The target is a DUF1801 domain-containing protein from Thalassospira: MEVRGWIFELAATDPAIGKITETLKWGEPAWLTPSRSGTTIRADWKSKTAGQIAIYVNCQTDLIDRVRSHFEGILQCEGNRAIILPLDRPLPEGPVKTVLGWALTYHHDKRKR

The starting binder is an antibody Fv: VH: QVQLVQSGAEVKKPGASVKVSCKASGYNIDDDAISWVRQAPGQGLEWMGVITESGNKVYAQKLQGRVTMTTDTSTSTAYMELRSLRSDDTAVYYCARDDEQGMAVWGQGTTVTVSS VL: DIQMTQSPSSLSASVGDRVTITCRASEDIIYFFSWYQQKPGKAPKLLIYAVDYLETGVPSRFSGSGSGTDFTLTISSLQPEDFATYYCQQIWETSTFGQGTKLEIK

Backbone model:
Amino acid sequence: MEVRGWIFELAATDPAIGKITETLKWGEPAWLTPSRSGTTIRADWKSKTAGQIAIYVNCQTDLIDRVRSHFEGILQCEGNRAIILPLDRPLPEGPVKTVLGWALTYHHDKRKR
Amino acid sequence: QVQLVQSGAEVKKPGASVKVSCKASGYNIDDDAISWVRQAPGQGLEWMGVITESGNKVYAQKLQGRVTMTTDTSTSTAYMELRSLRSDDTAVYYCARDDEQGMAVWGQGTTVTVSS
Amino acid sequence: DIQMTQSPSSLSASVGDRVTITCRASEDIIYFFSWYQQKPGKAPKLLIYAVDYLETGVPSRFSGSGSGTDFTLTISSLQPEDFATYYCQQIWETSTFGQGTKLEIK
């Protein structure tokens, strides 16, 4: 719920992102940028055994490495795809929105160089 | 070095089942989805389905009800089981690491022959 | 299911030729589209993902273009190692391959 709201808020305030297409990818909620500004974001918030939400990004991006560098001790990461958000506490809005913003402009930012 | 190594060739009779393994090395099998693709002799590629890093499974509609895809994270191995085999299931079966944009890493293929 | 139709089914060409292969999707797939090369007895090799992004290690003579439903693979100057079968793939919700295009030496 909150993650979805932040994705649409970011798109509304940054014209480089443009339209968001919300769909299911392999049975999981996914957000796409038809403009090709960003990379696909996928979420799993129905995890009943761990009490957590996972946000997935493409493993061929450097996004998880950036999260580890910028948010060590603040955001938990798994492998090269996942940011883990425990449900037993408020989601850290600032850090999460920053990462979502990086994902939604990933390709746009590479092209501006 | 990232690799997918598949189990060896199988010869089966119609009505039997086959289970092909696909062992990942050089990365954690939990990092990406595994897609399965088959190719009958002289034919094109046919996507069979995918098992995601979270364990979700999506199968091609043609194979729904006959195929099961699983993973064993402790051995870093994916499995594809095809049941009620027919002669037209004769094919090379590939596993591939699927990052939702393409499949850059493929197993070597497993030949499954279904004959009476 | 989304159907992918490749054209032509086969073609003959000479080393140095410019070659184009097309693929049409039955539905708009935006940019969820890839090209693969396959040689006999080998697994397919990813050439291009997201319509026009070249996979690491693929020669720059390969290029992709298109959007929505119509996509093209171009080889600008054909080399001996390019004689193979080429497949397009849609990866929108599920996945479907085109039927293949066999590129043969003239």

The site spans target strand residues such as Lys25, Glu28, Arg42 and Arg81, and loop residues such as Trp26, Arg36, Asn58 and Gln60. All structures and binding effects here are computed, not measured. Numbering runs sequentially along each chain, and each design is compared with the template, the best design so far. The starting antibody has no reliable pose, so its contacts are unknown.

Q: What does light-chain Phe32Ile, in CDR-L1, do?

A: It is predicted to be deleterious. Trading the ring for a branched side chain leaves the pose unresolved, so no contact explains why.

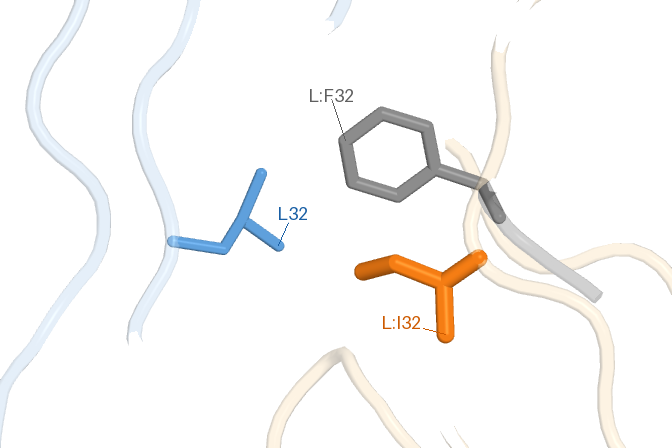
Light-chain Phe32Ile near target Leu32, with the old side chain gray, the new one orange and target residues blue. Each close-up shows one of several predicted models, with close polar atoms joined by dashes; some don't hold up in repeat predictions, and the text doesn't count them.

Q: What about heavy-chain Asp98Ser with light-chain Tyr31Glu and Asp52Tyr, spread over three loops?

A: The design comes out behind in the prediction. Its placement stays uncertain, and no one mutation can be blamed.

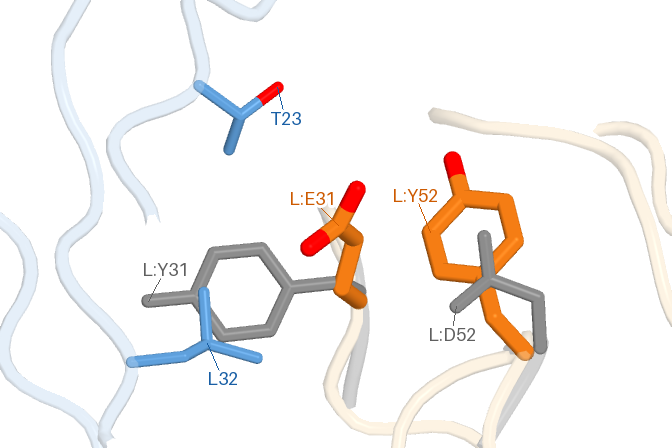
Light-chain Tyr31Glu and Asp52Tyr with target Thr23 and Leu32.

Q: How does heavy-chain Ala33Tyr, adding a ring to CDR-H1, fare?

A: It is predicted to be deleterious, again without a dependable pose to interpret.

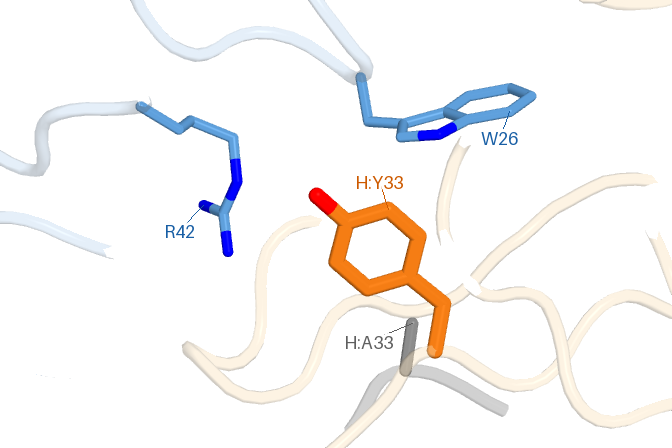
Heavy-chain Ala33Tyr with target Trp26 and Arg42.

Q: Heavy-chain Glu100Asp shortens an acid in CDR-H3. What follows?

A: It comes out behind in the prediction. The charge is unchanged, so reach may matter, though no reliable contacts confirm this.

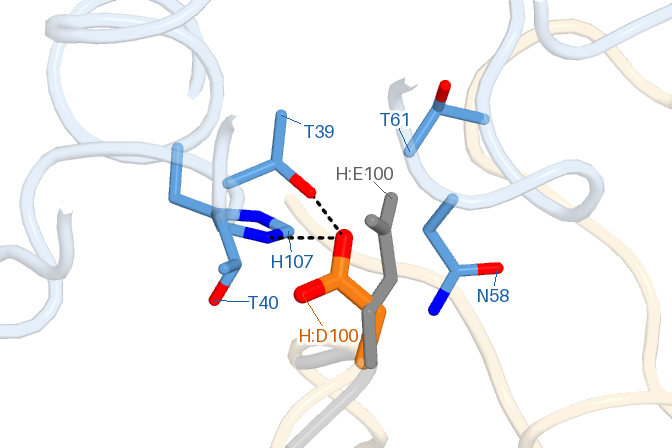
Heavy-chain Glu100Asp with target Thr40 and Asn58.

Q: And heavy-chain Asn56Phe, replacing an amide with a ring in CDR-H2?

A: The predicted effect is deleterious, and the antibody still has no settled position.

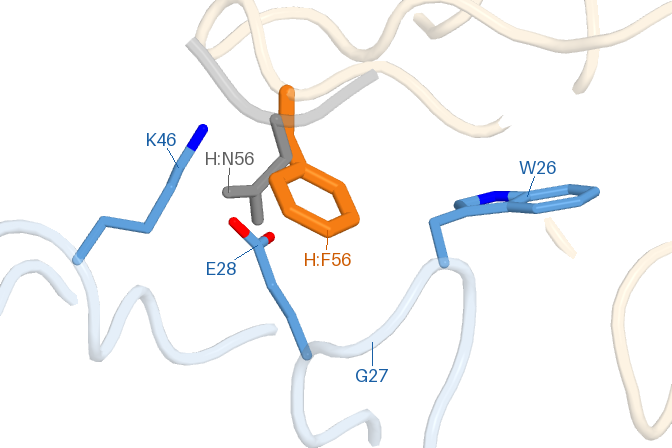
Heavy-chain Asn56Phe with target Trp26 and Glu28.

Q: What happens when heavy-chain Thr52Ala trims a side chain in the same loop?

A: It is predicted to be beneficial and becomes the template. A credible pose appears, with the alanine against target Trp26. The smaller side chain probably leaves room for that bulky indole.

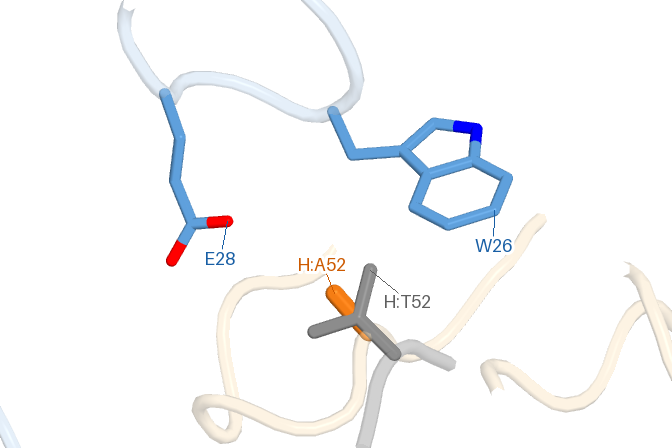
Heavy-chain Thr52Ala with target Trp26 and Glu28.

Q: Heavy-chain Ser54 hydrogen-bonds to target Glu28 and rests against Asp44. What does Ser54Arg do?

A: It is predicted to be strongly deleterious, and the pose becomes unreliable. Arginine complements those acids in charge but is probably too large for this spot.

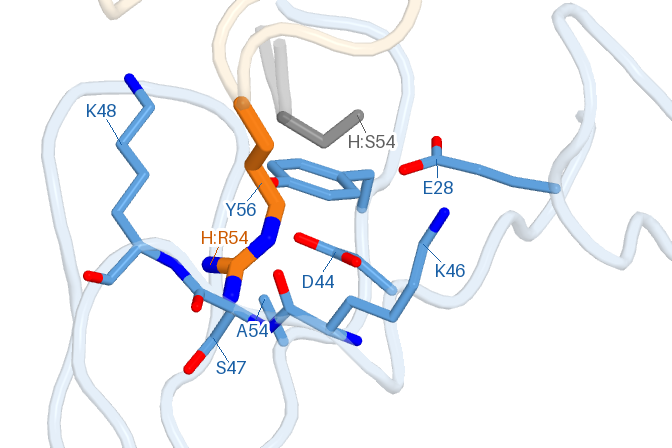
Heavy-chain Ser54Arg with target Glu28, Asp44 and Lys46.

Q: Heavy-chain Glu100 forms salt bridges with target Arg42 and Arg81 and lies against Lys25 and Trp26. Heavy-chain Gln101 grazes target Asn58, while light-chain Tyr53 brushes Arg36, His107 and Arg111. What of heavy-chain Glu100Ile and Gln101Ser with light-chain Tyr53Asp?

A: The design comes out far behind in the prediction, with no trustworthy pose. Isoleucine cannot pair with the arginines, a plausible cause, although the mutation is not isolated.

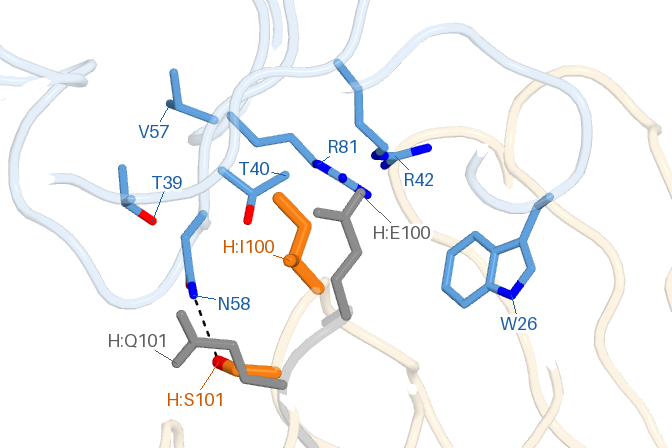
Heavy-chain Glu100Ile and Gln101Ser with target Arg42, Asn58 and Arg81.

Q: Heavy-chain Asp30 makes no lasting contact, Asp32 touches target Cys59 and pairs with Arg81, and Glu53 pairs with Arg42 and Arg81 while touching Tyr56. How do Asp30Ala, Asp32Tyr and Glu53Asp fare together?

A: They are predicted to be beneficial, and all three enter the template. Heavy-chain Ala30 stays free, Tyr32 trades its salt bridge for packing across target Cys59 and Gln60, and Asp53 keeps both arginines. Heavy-chain Asp31 gains a hydrogen bond to the target's Asn80 backbone, and Ser54 meets target Tyr56. Broader packing and less crowding of acids may both help.

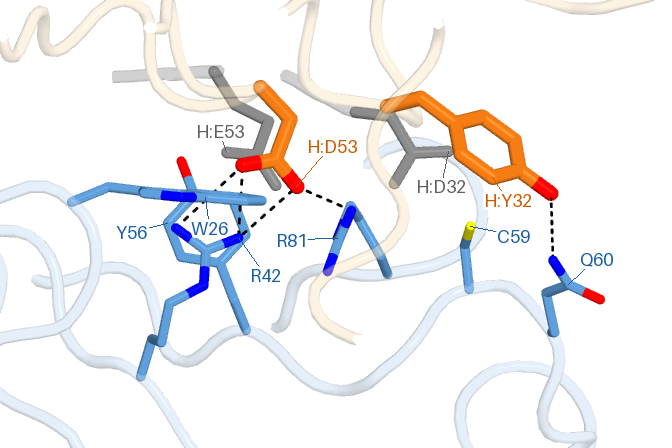
Heavy-chain Glu53Asp and Asp32Tyr with target Arg42, Cys59, Gln60 and Arg81.

Q: Heavy-chain Asp53 now forms salt bridges with target Arg42 and Arg81. What does Asp53Tyr change?

A: It is predicted to be neutral, so the template stays. The tyrosine hydrogen-bonds to both arginines and adds packing on target Trp26 and Tyr56, while heavy-chain Asp99 loses a hydrogen bond to target Gln60. The added surface may offset the lost charge.

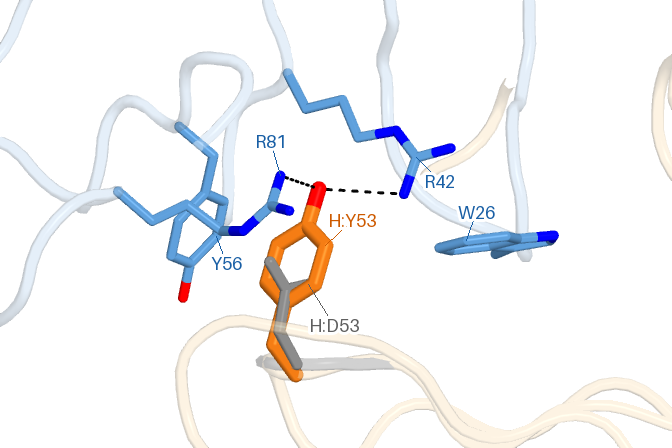
Heavy-chain Asp53Tyr with target Trp26, Arg42, Tyr56 and Arg81.

Q: Light-chain Trp92, in CDR-L3, lies against target Thr21 and Leu32, and its backbone hydrogen-bonds to Lys25. What about Trp92Leu?

A: It comes out ahead in the prediction and is carried forward. Leucine keeps only the backbone bond, but light-chain Ile30 and Glu93 now meet target Thr21 and Thr23, respectively. Heavy-chain Glu100 gains a backbone bond to target Lys25, though the hydrogen bond from heavy-chain Asp99 to target Gln60 goes. Less bulk may let neighbouring residues settle closer.

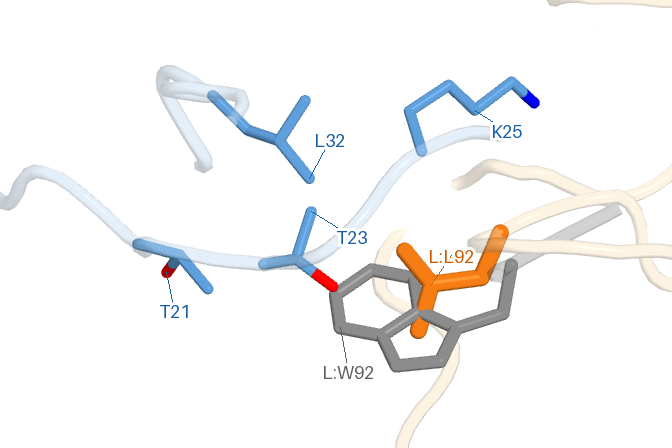
Light-chain Trp92Leu with target Thr21, Thr23, Lys25 and Leu32.

Q: Heavy-chain Tyr32 covers target Cys59 and Gln60, heavy-chain Val50 touches Trp26, and light-chain Asp52 pairs with Arg36. What follows from heavy-chain Tyr32Phe and Val50Ser with light-chain Asp52Thr?

A: The predicted effect is strongly deleterious. Both heavy-chain positions keep their partners, but the Arg36 salt bridge disappears, as do backbone bonds to target Lys25 and Trp26. The missing charge and a polar serine beside the indole could each contribute.

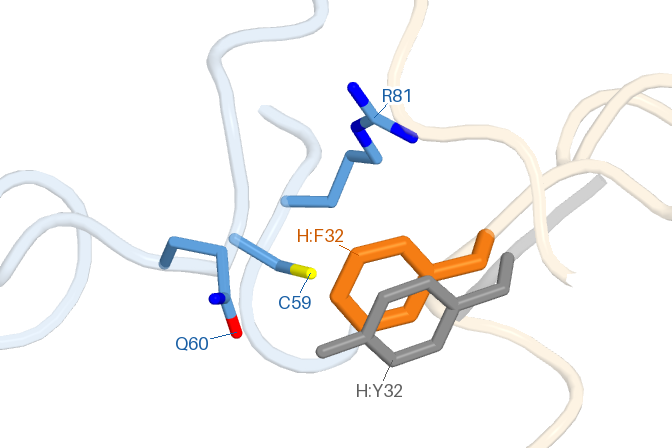
Heavy-chain Tyr32Phe with target Cys59, Gln60 and Arg81.

Q: Heavy-chain Val58 also touches target Trp26. How does Val58Phe fare?

A: It comes out far behind in the prediction. The ring still meets Trp26, and contacts appear elsewhere, but heavy-chain Asp31, Tyr32 and Ser54 lose packing on target Cys59, Gln60 and Tyr56, respectively. The extra bulk probably shifts how the antibody sits.

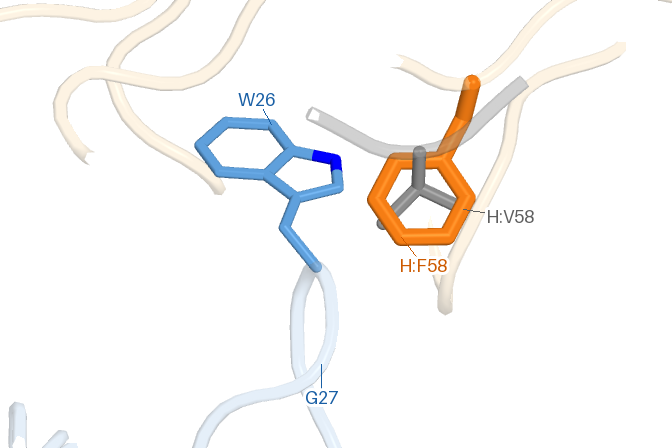
Heavy-chain Val58Phe with target Trp26 and Gly27.

Q: Heavy-chain Ile29, in CDR-H1, has no stable contact with the target. What does Ile29Phe do?

A: It is predicted to be beneficial and joins the template. Phenylalanine makes no stable contact either, so the interface offers no explanation. It may support the loop from within.

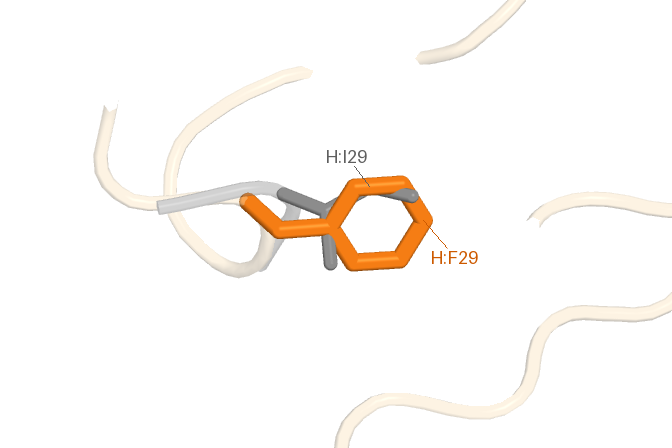
Heavy-chain Ile29Phe, with no target residue close enough to draw.

Q: Heavy-chain Val58 touches target Trp26, and heavy-chain Asp99 touches Gln60 while its backbone bonds to Asn58. The backbone of light-chain Ile91 bonds to target Lys25. What about heavy-chain Val58Phe and Asp99Asn with light-chain Ile91Ser?

A: Together they are predicted to be strongly deleterious. All three keep their partners, and the asparagine hydrogen-bonds to Gln60, but heavy-chain Ser54 loses its bond to target Glu28, and packing on Asn80 and Arg81 thins. Val58Phe is a likely contributor, given its result alone.

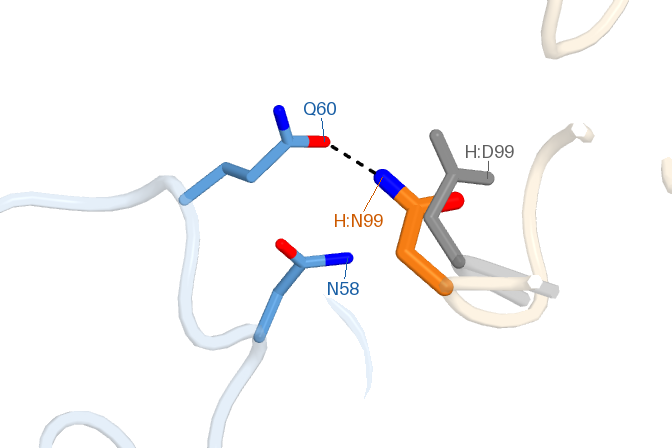
Heavy-chain Asp99Asn with target Asn58 and Gln60.

Q: Heavy-chain Val58 rests on target Trp26, whereas heavy-chain Ala104 and light-chain Phe33 make no steady contact. What of heavy-chain Val58Phe and Ala104Asp with light-chain Phe33Leu?

A: The design comes out behind in the prediction. The new ring also reaches target Gly27, the aspartate skims Gln60, and the leucine stays free. Light-chain Tyr31 loses packing on target Thr33, and light-chain Glu93 its bond to the Leu24 backbone. Crowding near Trp26 may again contribute.

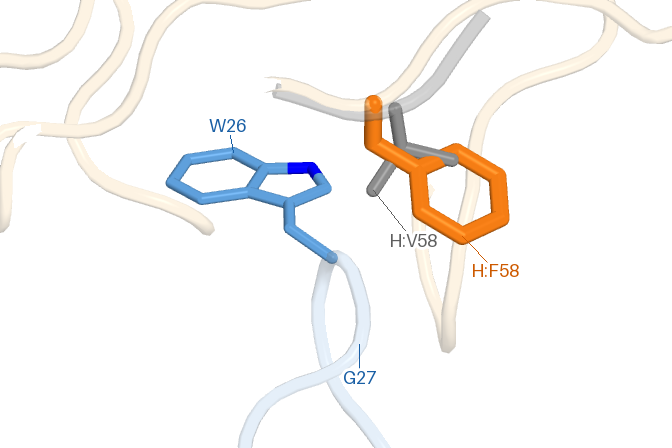
Heavy-chain Val58Phe with target Trp26 and Gly27.

Q: Heavy-chain Asp99 contacts target Asn58 and Gln60. What does Asp99Asn do alone?

A: It is predicted to be neutral and is not kept. Both contacts persist, and a hydrogen bond to Gln60 is added. The charge seems dispensable beside these uncharged partners.

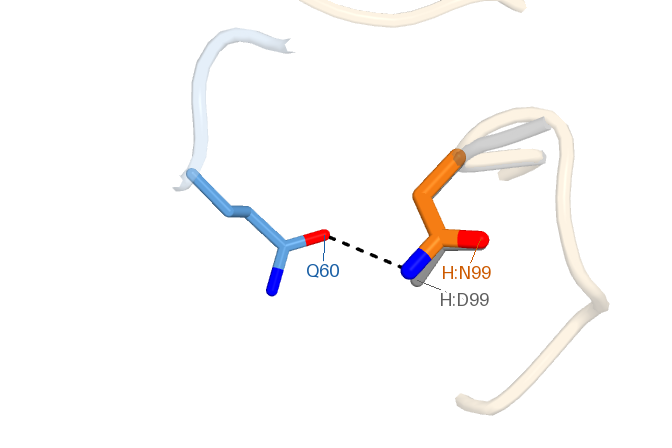
Heavy-chain Asp99Asn with target Gln60.

Q: Heavy-chain Val50 touches target Trp26, and heavy-chain Asp53 pairs with Arg42 and Arg81. Light-chain Glu93 hydrogen-bonds to target Thr23 and the backbones of Leu24 and Trp26. How do heavy-chain Val50Ile and Asp53Tyr fare with light-chain Glu93Ser?

A: They come out far behind in the prediction. The isoleucine still touches Trp26 and the tyrosine bonds to both arginines, but the serine keeps only the backbone bond to Trp26. Heavy-chain Glu100 also loses its backbone bond to target Lys25. Since Asp53Tyr alone is neutral in an earlier template, suspicion falls on the lost glutamate bonds or the bulkier isoleucine.

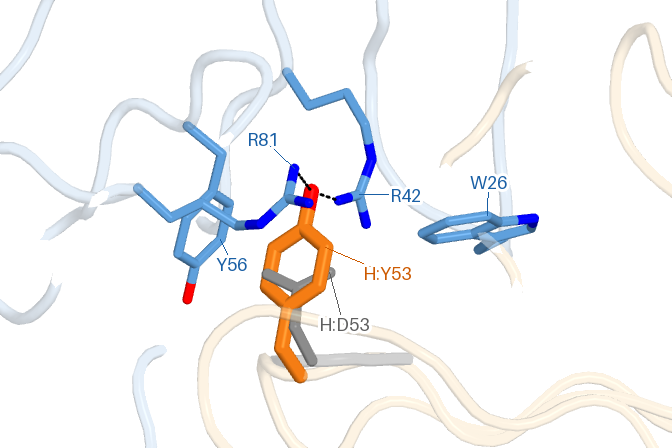
Heavy-chain Asp53Tyr with target Trp26, Arg42, Tyr56 and Arg81.

The best design carries heavy-chain Ile29Phe, Asp30Ala, Asp32Tyr, Thr52Ala and Glu53Asp with light-chain Trp92Leu. It comes out far ahead of the start in the prediction, with a confidently modelled interface: VH: QVQLVQSGAEVKKPGASVKVSCKASGYNFADYAISWVRQAPGQGLEWMGVIADSGNKVYAQKLQGRVTMTTDTSTSTAYMELRSLRSDDTAVYYCARDDEQGMAVWGQGTTVTVSS VL: DIQMTQSPSSLSASVGDRVTITCRASEDIIYFFSWYQQKPGKAPKLLIYAVDYLETGVPSRFSGSGSGTDFTLTISSLQPEDFATYYCQQILETSTFGQGTKLEIK

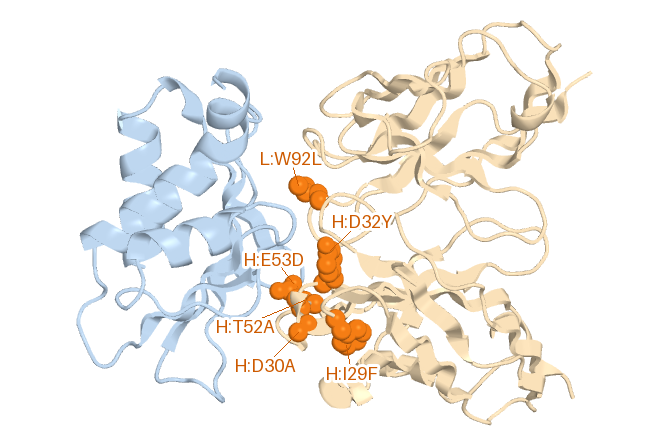
The final complex, with the target pale blue, the binder pale orange and the mutated side chains as orange spheres.

The predictions favor surrounding target Trp26 with small nonpolar side chains, here heavy-chain Ala33, Val50, Ala52 and Val58. They favor acids facing the target's arginines: heavy-chain Glu100 and Asp53 at Arg42 and Arg81, and light-chain Asp52 at Arg36, although tyrosine can stand in at heavy-chain 53. Heavy-chain Tyr32 covers target Cys59 and Gln60, and the small, polar heavy-chain Ser54 suits target Glu28. Light-chain residues 91 to 93 hydrogen-bond along target Thr23 to Trp26, with leucine preferred to tryptophan at 92 and glutamate retained at 93. Away from the interface, phenylalanine is favored at heavy-chain 29.

The predictions disfavor bulky replacements at heavy-chain 33, 54, 56 and 58, and shortening heavy-chain Glu100. Removing the acids at heavy-chain 100 or light-chain 52 and 93 also looks risky, though those losses appear only in combination with other mutations.